# Nanobody design against a nuclear transport factor 2 family protein

The target is a nuclear transport factor 2 family protein from Micrococcales.

Target sequence: MTTTRTPEEVFAHHGQTLGGEDLEGIISDYADDAILIVQGKVYRGKDGARQVFIQLLSDVPQAQWELETVFADDVLYLGWKATGGGRKVENGVDTFIFADGMIRVQTVVYTVQPA

Starting nanobody, numbered sequentially: QVQLQESGGGLVQAGGSLRLSCAASERLRDLAVLGWFRQGPGKEREFAAAITTKDDSTYYADSVKGRFTISRDNDKNTVYLQMNSLKPDDTAVYYCAASRILINSGGGFEYFYAYWGQGTQVTVSS

In silico complex, binder last:
Amino acid sequence: MTTTRTPEEVFAHHGQTLGGEDLEGIISDYADDAILIVQGKVYRGKDGARQVFIQLLSDVPQAQWELETVFADDVLYLGWKATGGGRKVENGVDTFIFADGMIRVQTVVYTVQPA
Amino acid sequence: QVQLQESGGGLVQAGGSLRLSCAASERLRDLAVLGWFRQGPGKEREFAAAITTKDDSTYYADSVKGRFTISRDNDKNTVYLQMNSLKPDDTAVYYCAASRILINSGGGFEYFYAYWGQGTQVTVSS
């Protein structure tokens, strides 16, 4: 009997909570010692993740998301697009590293444009 | 919150046809994918069909491929599931679901759907 989520299970939950704009659900996937590097700036832990996603959800509120995933063991390469609130992202790229059923490291680059 | 309401369920004889409808509380273009799932007696809920809003690409479970057709009407904010050549094994509660997330393998993973209807019963008798 296992309670540890696979990387695919973690990312599926992350996508569902992101699509529903469920901030507490989004943050619940991050390790207490997670490192997020977004546009070259470092954010740490669940508080860091909260800051990142407050900004992202403000940039593209109620977004329609299109995701392209490539998994390799505990690593996920994510290409993404989003359209919401009269704005869009066409070039989002993330890398995730998962550990112990949680997101441990994430890097993010994206550019917000008028839709 | 997106609200989804299914209709069109009922009793039908094997070999018959039925069309399910799912009305959404907002524009379908504001969603990325709409889908149908079903749960038969004593079974886990399973994927049946999905349609993307960007280009109307469709995806079907192997068990319904060739018999079911998913479609949508943006003006009515409604998604349809046309079910033909129905079999007793198609007996289930059918759920409409939607997500703002589209993943490159289509709409088959239940976890990617954030919004769900209450379900409508379809019973196929022999």

All structures and binding changes here come from a computer model's assessment of each variant's interface, not from measurement.

## The CDR3 core

What do D30E/I101S do to the starting nanobody?

Prediction: They are expected to weaken binding. In CDR3, I101 rests against target G15, G19, W65 and L67, while D30 in CDR1 only grazes target Q64. The variant cannot be placed reliably, perhaps because small, polar serine leaves that nonpolar patch uncovered.

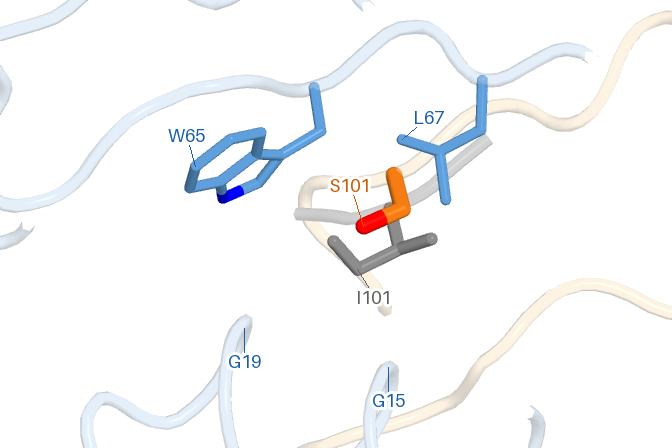
I101S beside target G15, G19, W65 and L67, with the old side chain gray, the new one orange and target residues blue. Each close-up shows one of several predicted models, with close polar atoms joined by dashes; the discussion ignores those that don't recur across predictions.

How does the starting nanobody respond to D30E/I101W?

Prediction: This pair is predicted to destabilize the complex. No dependable binding arrangement emerges. Tryptophan may be too bulky for the space isoleucine fills, although D30E could contribute in both designs.

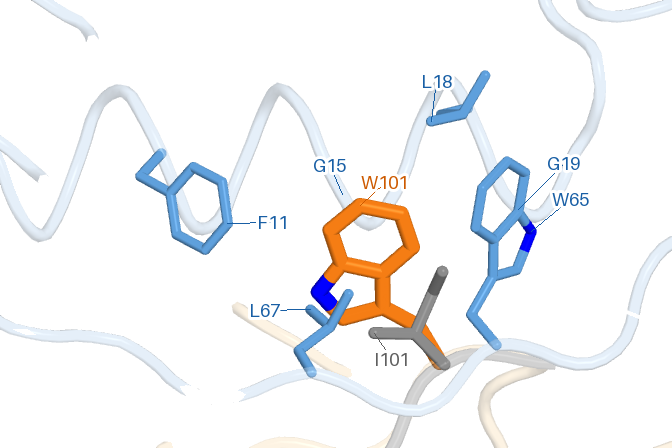
I101W among target F11, G15, L18, G19, W65 and L67.

What about I101V alone?

Prediction: The replacement is predicted to be beneficial, and this design becomes the current lead. Valine keeps the contacts with target G15, W65 and L67 but gives up G19, and the nanobody shifts. Binder S99 and the R100 backbone gain hydrogen bonds to target Q16, and binder Y111 reaches target E8. Hydrogen bonds from binder R100, N104 and Y113 to target W65, E68 and Q16, respectively, are lost. A shorter side chain that is still branched and nonpolar may let the loop settle better.

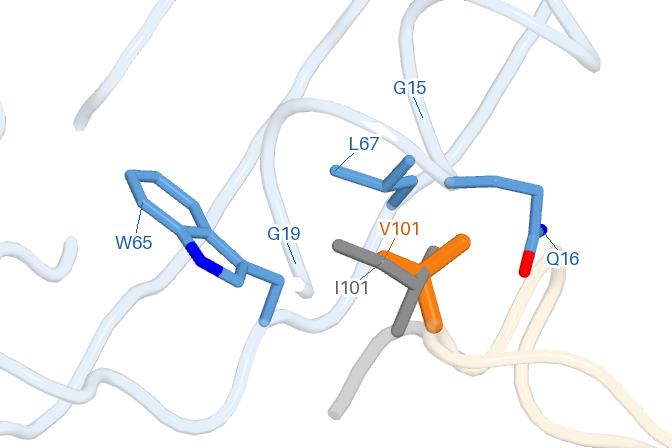
I101V with target G15, Q16, G19, W65 and L67.

What follows from R29K/V101H?

Prediction: A much weaker binder is expected. R29 in CDR1 only brushes target Q64 in the current lead, whereas V101 sits against target G15, W65 and L67. The model finds no convincing placement, plausibly because histidine is too large and polar there, though R29K may share responsibility.

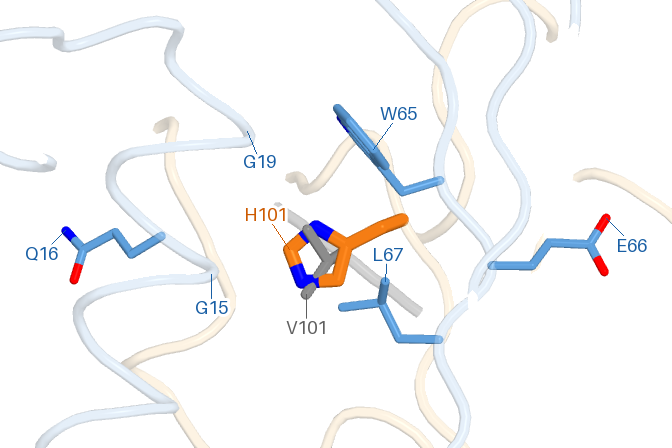
V101H near target G15, Q16, G19, W65, E66 and L67.

How do the neighboring replacements R100L/V101G fare?

Prediction: They are predicted to be strongly deleterious. Binder R100 lies along target Q16 and G19, next to the nonpolar contacts of V101, and the variant has no reliable docking. Glycine removes a side chain and adds flexibility, a likely cost that cannot be separated from the effect of leucine.

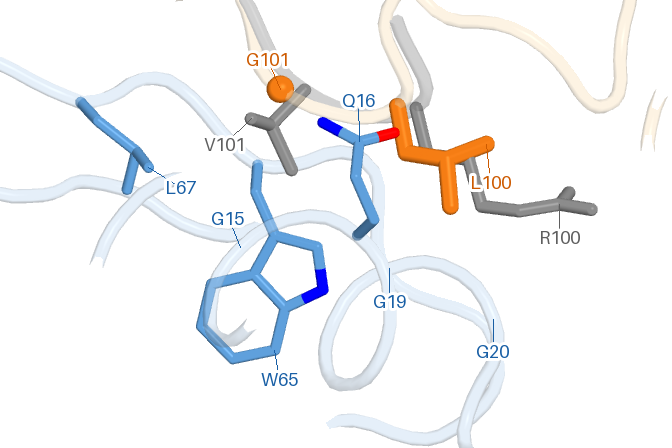
R100L/V101G laid onto the earlier design's pose, with target G15, Q16, G19, W65 and L67.

## Around target Q16 and Q64

What happens with A32Q/S99T?

Prediction: The pair is predicted to stabilize the complex, and both replacements join the current lead. A32 in CDR1 has no consistent partner, but the longer glutamine reaches target Q64 and hydrogen-bonds to the W65 backbone. In CDR3, T99 loses serine's bond to target Q16. Binder R100 trades its own Q16 bond for contacts with target Q62 and A63, and the binder's L31 backbone bonds to target Q64. Binder V101 and Y111 let go of target G15 and E8, respectively.

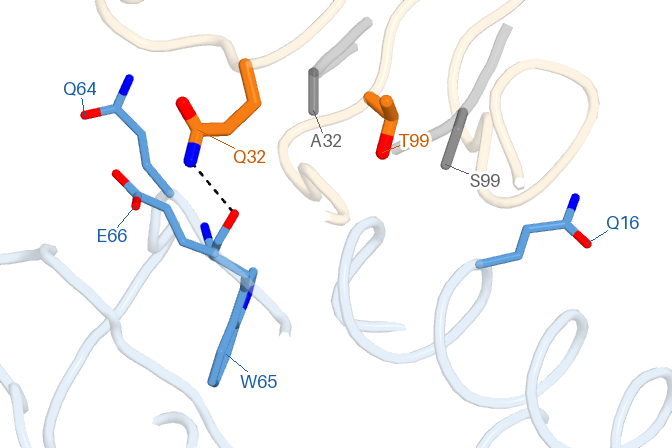
A32Q/S99T with target Q16, Q64, W65 and E66.

What does the reversal Q32A show?

Prediction: This design is expected to be a weaker binder. Alanine scarcely reaches target Q64 and cannot make glutamine's hydrogen bond to the target W65 backbone. Since T99 stays in place, the comparison isolates a predicted benefit from Q32, which is kept.

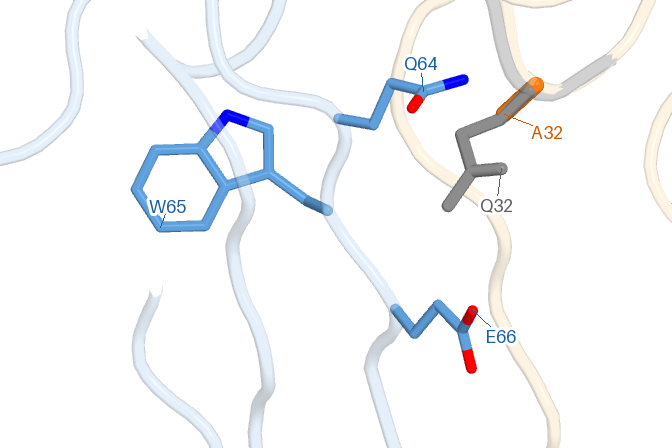
Q32A beside target Q64, W65 and E66.

What is the effect of Y113H, late in CDR3?

Prediction: It is predicted to destabilize the complex greatly. In the current lead, the Y113 backbone again bonds to target Q16, but with histidine the nanobody's position becomes uncertain. Histidine has the same backbone, so that contact does not explain the result. The tyrosine ring might support the loop's shape.

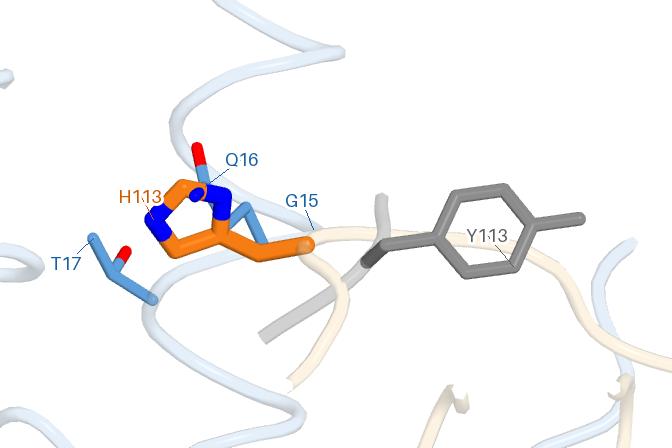
Y113H laid onto the earlier design's pose, near target G15, Q16 and T17.

How do two methionines, Q32M/R100M, perform?

Prediction: A stronger binder is expected, and it becomes the current lead. M32 gives up the hydrogen bond to target W65 but lies against both Q64 and E66. Binder position 100 moves from target Q62 and A63 to G19 and Q64, with a backbone bond to W65 before and after. Flexible, nonpolar methionine may fit well over glycine and the carbon stems of polar side chains.

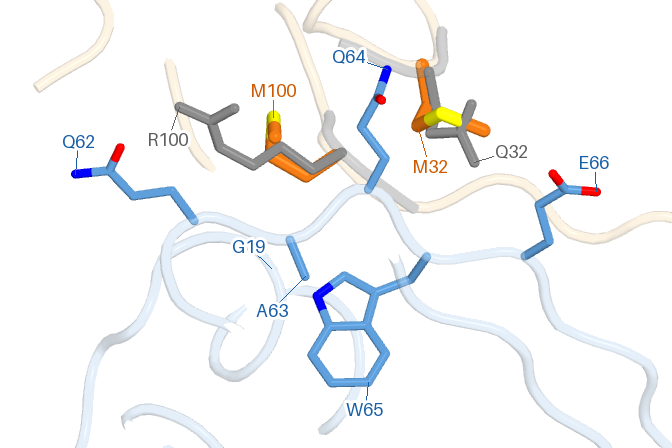
Q32M/R100M with target G19, Q62, A63, Q64, W65 and E66.

## The CDR3 flanks and neighboring CDR1

Where do M100R/Y111D take the design?

Prediction: The predicted effect is strongly deleterious. Arginine returns from target G19 and Q64 to Q62 and A63, and D111 touches target A12 as tyrosine does. Binder I103 and Y113 even gain contacts with target T69 and Q16. Losing methionine may matter, as may setting a charge against the methyl group of A12.

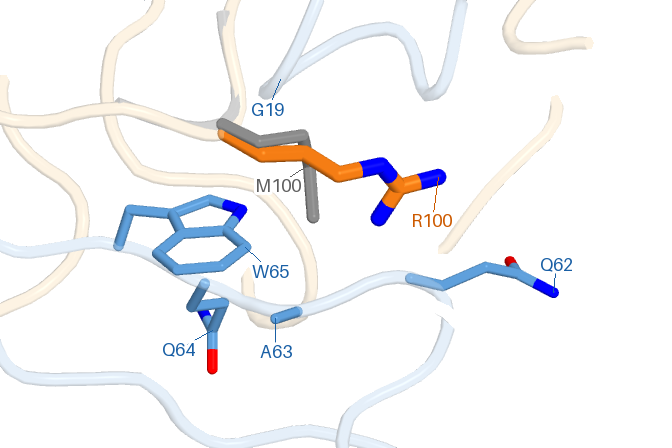
M100R with target G19, Q62, A63, Q64 and W65.

What results from R29S/I103D?

Prediction: Binding is expected to be far weaker. In the current lead, the R29 backbone bonds to target Q64 and I103 lightly touches target L67. The variant has no trustworthy placement, which those modest contacts do not readily explain. Aspartate may be poorly suited to a position beside leucine.

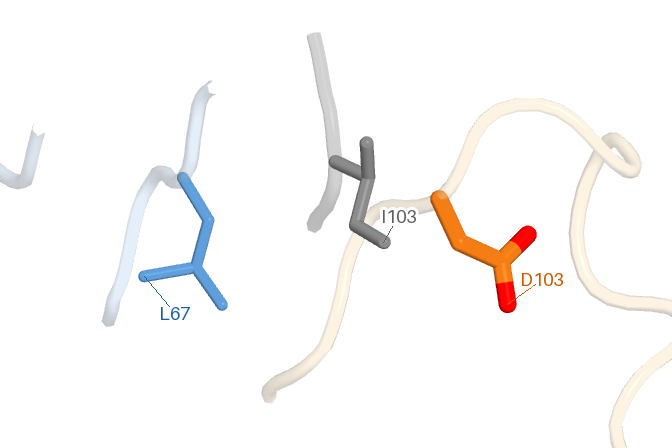
I103D laid onto the earlier design's pose, beside target L67.

What if the aspartates are combined as I103D/Y111D?

Prediction: Together they are predicted to destabilize the complex severely. Binder I103 and Y111 face nonpolar target residues, L67 and A12, and the model cannot settle on an arrangement once both are replaced. The cost of pulling charged groups out of water is a plausible reason.

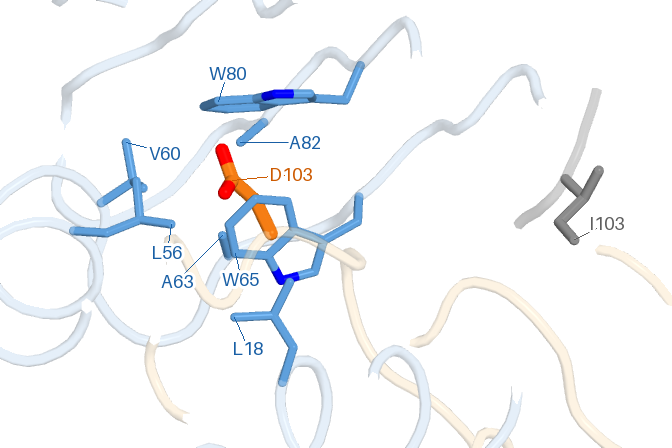
I103D with target L18, L56, V60, A63, W65, W80 and A82.

How does D30S/Y111D compare with the current lead?

Prediction: It is expected to be a much weaker binder. Position 30 still only skims target Q64, D111 still meets target A12, and binder I103 and N104 gain contacts with target T69. Y111D is never tested alone, but every design carrying it falls far behind, suggesting that the chemistry against A12 matters more than contact alone.

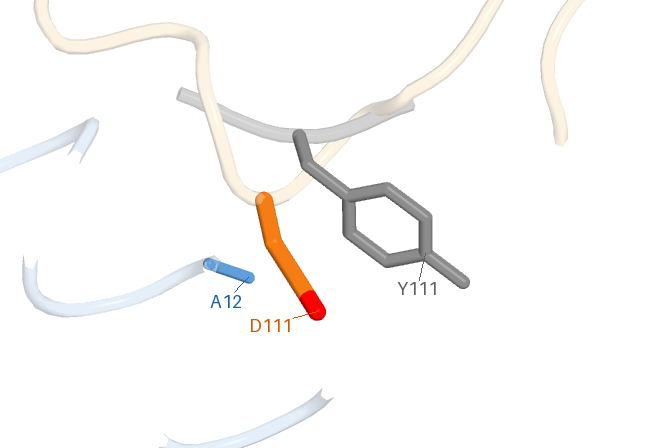
Y111D beside target A12.

What changes with D30L/F112Q?

Prediction: These replacements are predicted to be highly deleterious. Binder F112 covers F11, A12 and G15 on the target helix, whereas glutamine merely grazes A12 and Q16. Binder M100 also loses its packing, and L31 its bond to target Q64. New hydrogen bonds from binder L30, N104 and Y113 to target Q64, T69 and Q16 do not compensate. Loss of the aromatic ring is the likelier cause.

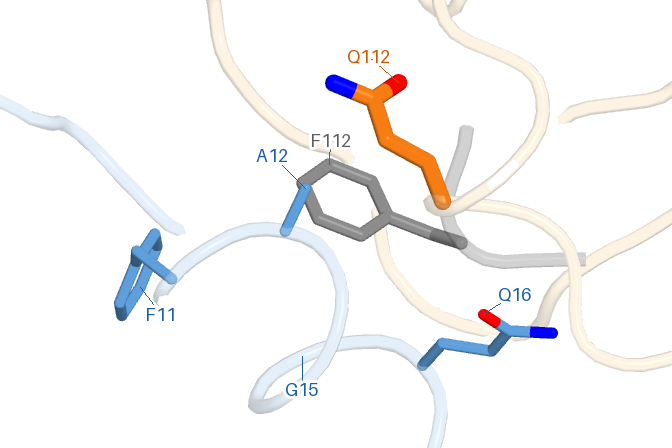
F112Q with target F11, A12, G15 and Q16.

## Along the target strand

What does R29F do by itself?

Prediction: A large destabilization of the complex is predicted. R29 bonds to target Q64 through its backbone, yet the phenylalanine variant cannot be docked with confidence. The contacts leave this unexplained, but every design that replaces R29, even with lysine, fares similarly.

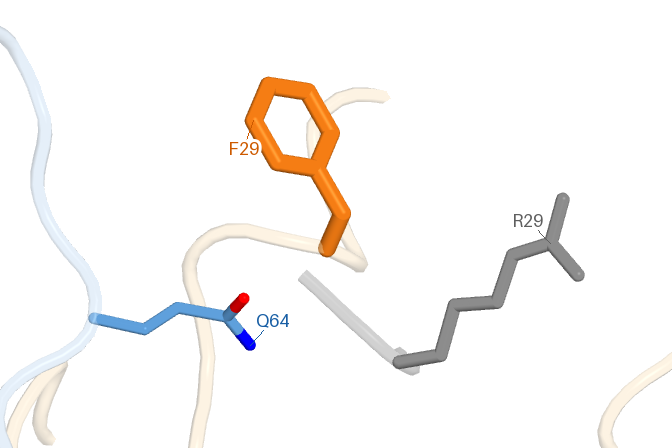
R29F laid onto the earlier design's pose, near target Q64.

How do I103F/S105E in CDR3 affect the complex?

Prediction: They are predicted to destabilize it. The original residues make only glancing contact with the target strand. F103 now presses against target F11 and L67, while E105 meets target E68 and hydrogen-bonds to the T69 backbone. Repulsion between the two glutamates, or crowding by the ring, may outweigh the added contacts.

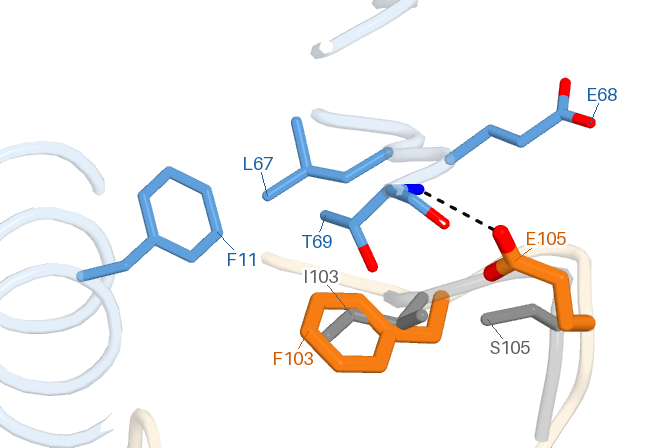
I103F/S105E with target F11, L67, E68 and T69.

What comes of L102P/F112I?

Prediction: This design is expected to bind far more weakly. The L102 backbone pairs with those of target W65 and L67, and F112 covers target F11, A12 and G15. The variant has no credible placement. Proline lacks an amide hydrogen and probably disrupts the pairing, while isoleucine may cover the helix less well.

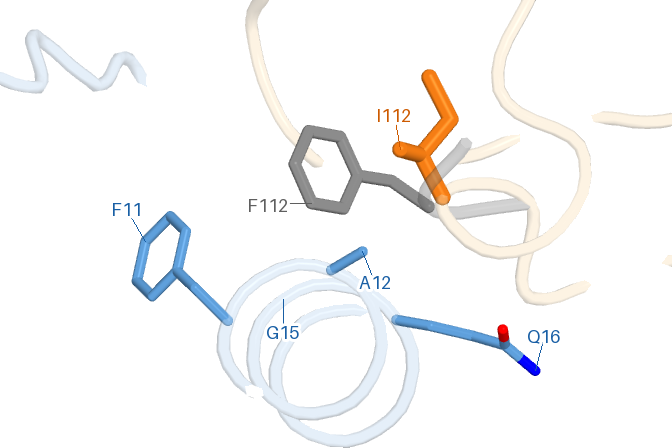
F112I laid onto the earlier design's pose, with target F11, A12, G15 and Q16.

What does M32Q do while M100 stays in place?

Prediction: The reversal is predicted to be deleterious, so M32 is kept. Glutamine retains contact with target Q64 and regains the bond to the W65 backbone, but loses E66. Methionine's broader packing appears to be worth more than that hydrogen bond.

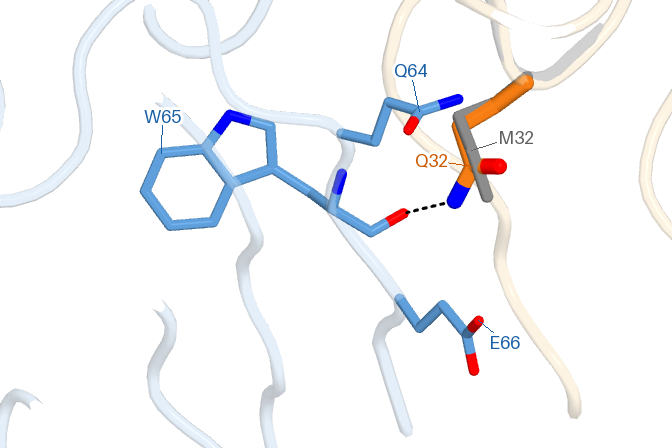
M32Q beside target Q64, W65 and E66.

## The whole interface

The best design carries A32M/S99T/R100M/I101V. It is expected to be a much stronger binder than the starting nanobody, and its interface is modelled with moderate confidence.

Its sequence: QVQLQESGGGLVQAGGSLRLSCAASERLRDLMVLGWFRQGPGKEREFAAAITTKDDSTYYADSVKGRFTISRDNDKNTVYLQMNSLKPDDTAVYYCAATMVLINSGGGFEYFYAYWGQGTQVTVSS

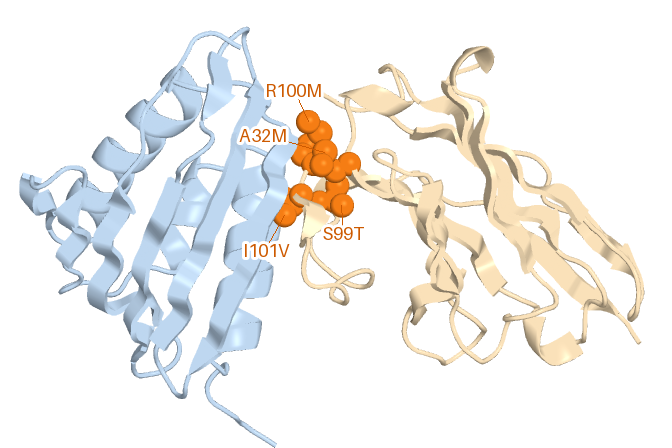
The final complex, with the target pale blue, the binder pale orange and side chains that differ from the start as orange spheres.

The predictions favor a CDR3 whose backbone pairs with target W65 and L67 through binder positions 100, 102 and 104, with small, branched valine at 101. They prefer methionine to glutamine, and glutamine to alanine, at binder position 32, beside target Q64 and E66. M100 and T99 accompany gains but are never tested alone. Binder Y111 and F112 lay aromatic rings on the target helix, K54 forms a salt bridge with target E66, and the R29 and L31 backbones hold target Q64.

They also favor keeping binder R29 and Y113, although both contact the target through their backbones. On the less certain evidence of paired replacements, the binder should avoid glycine, polar or bulky residues at 101, proline at 102, acidic residues at 103, 105 or 111, and loss of the ring at 112.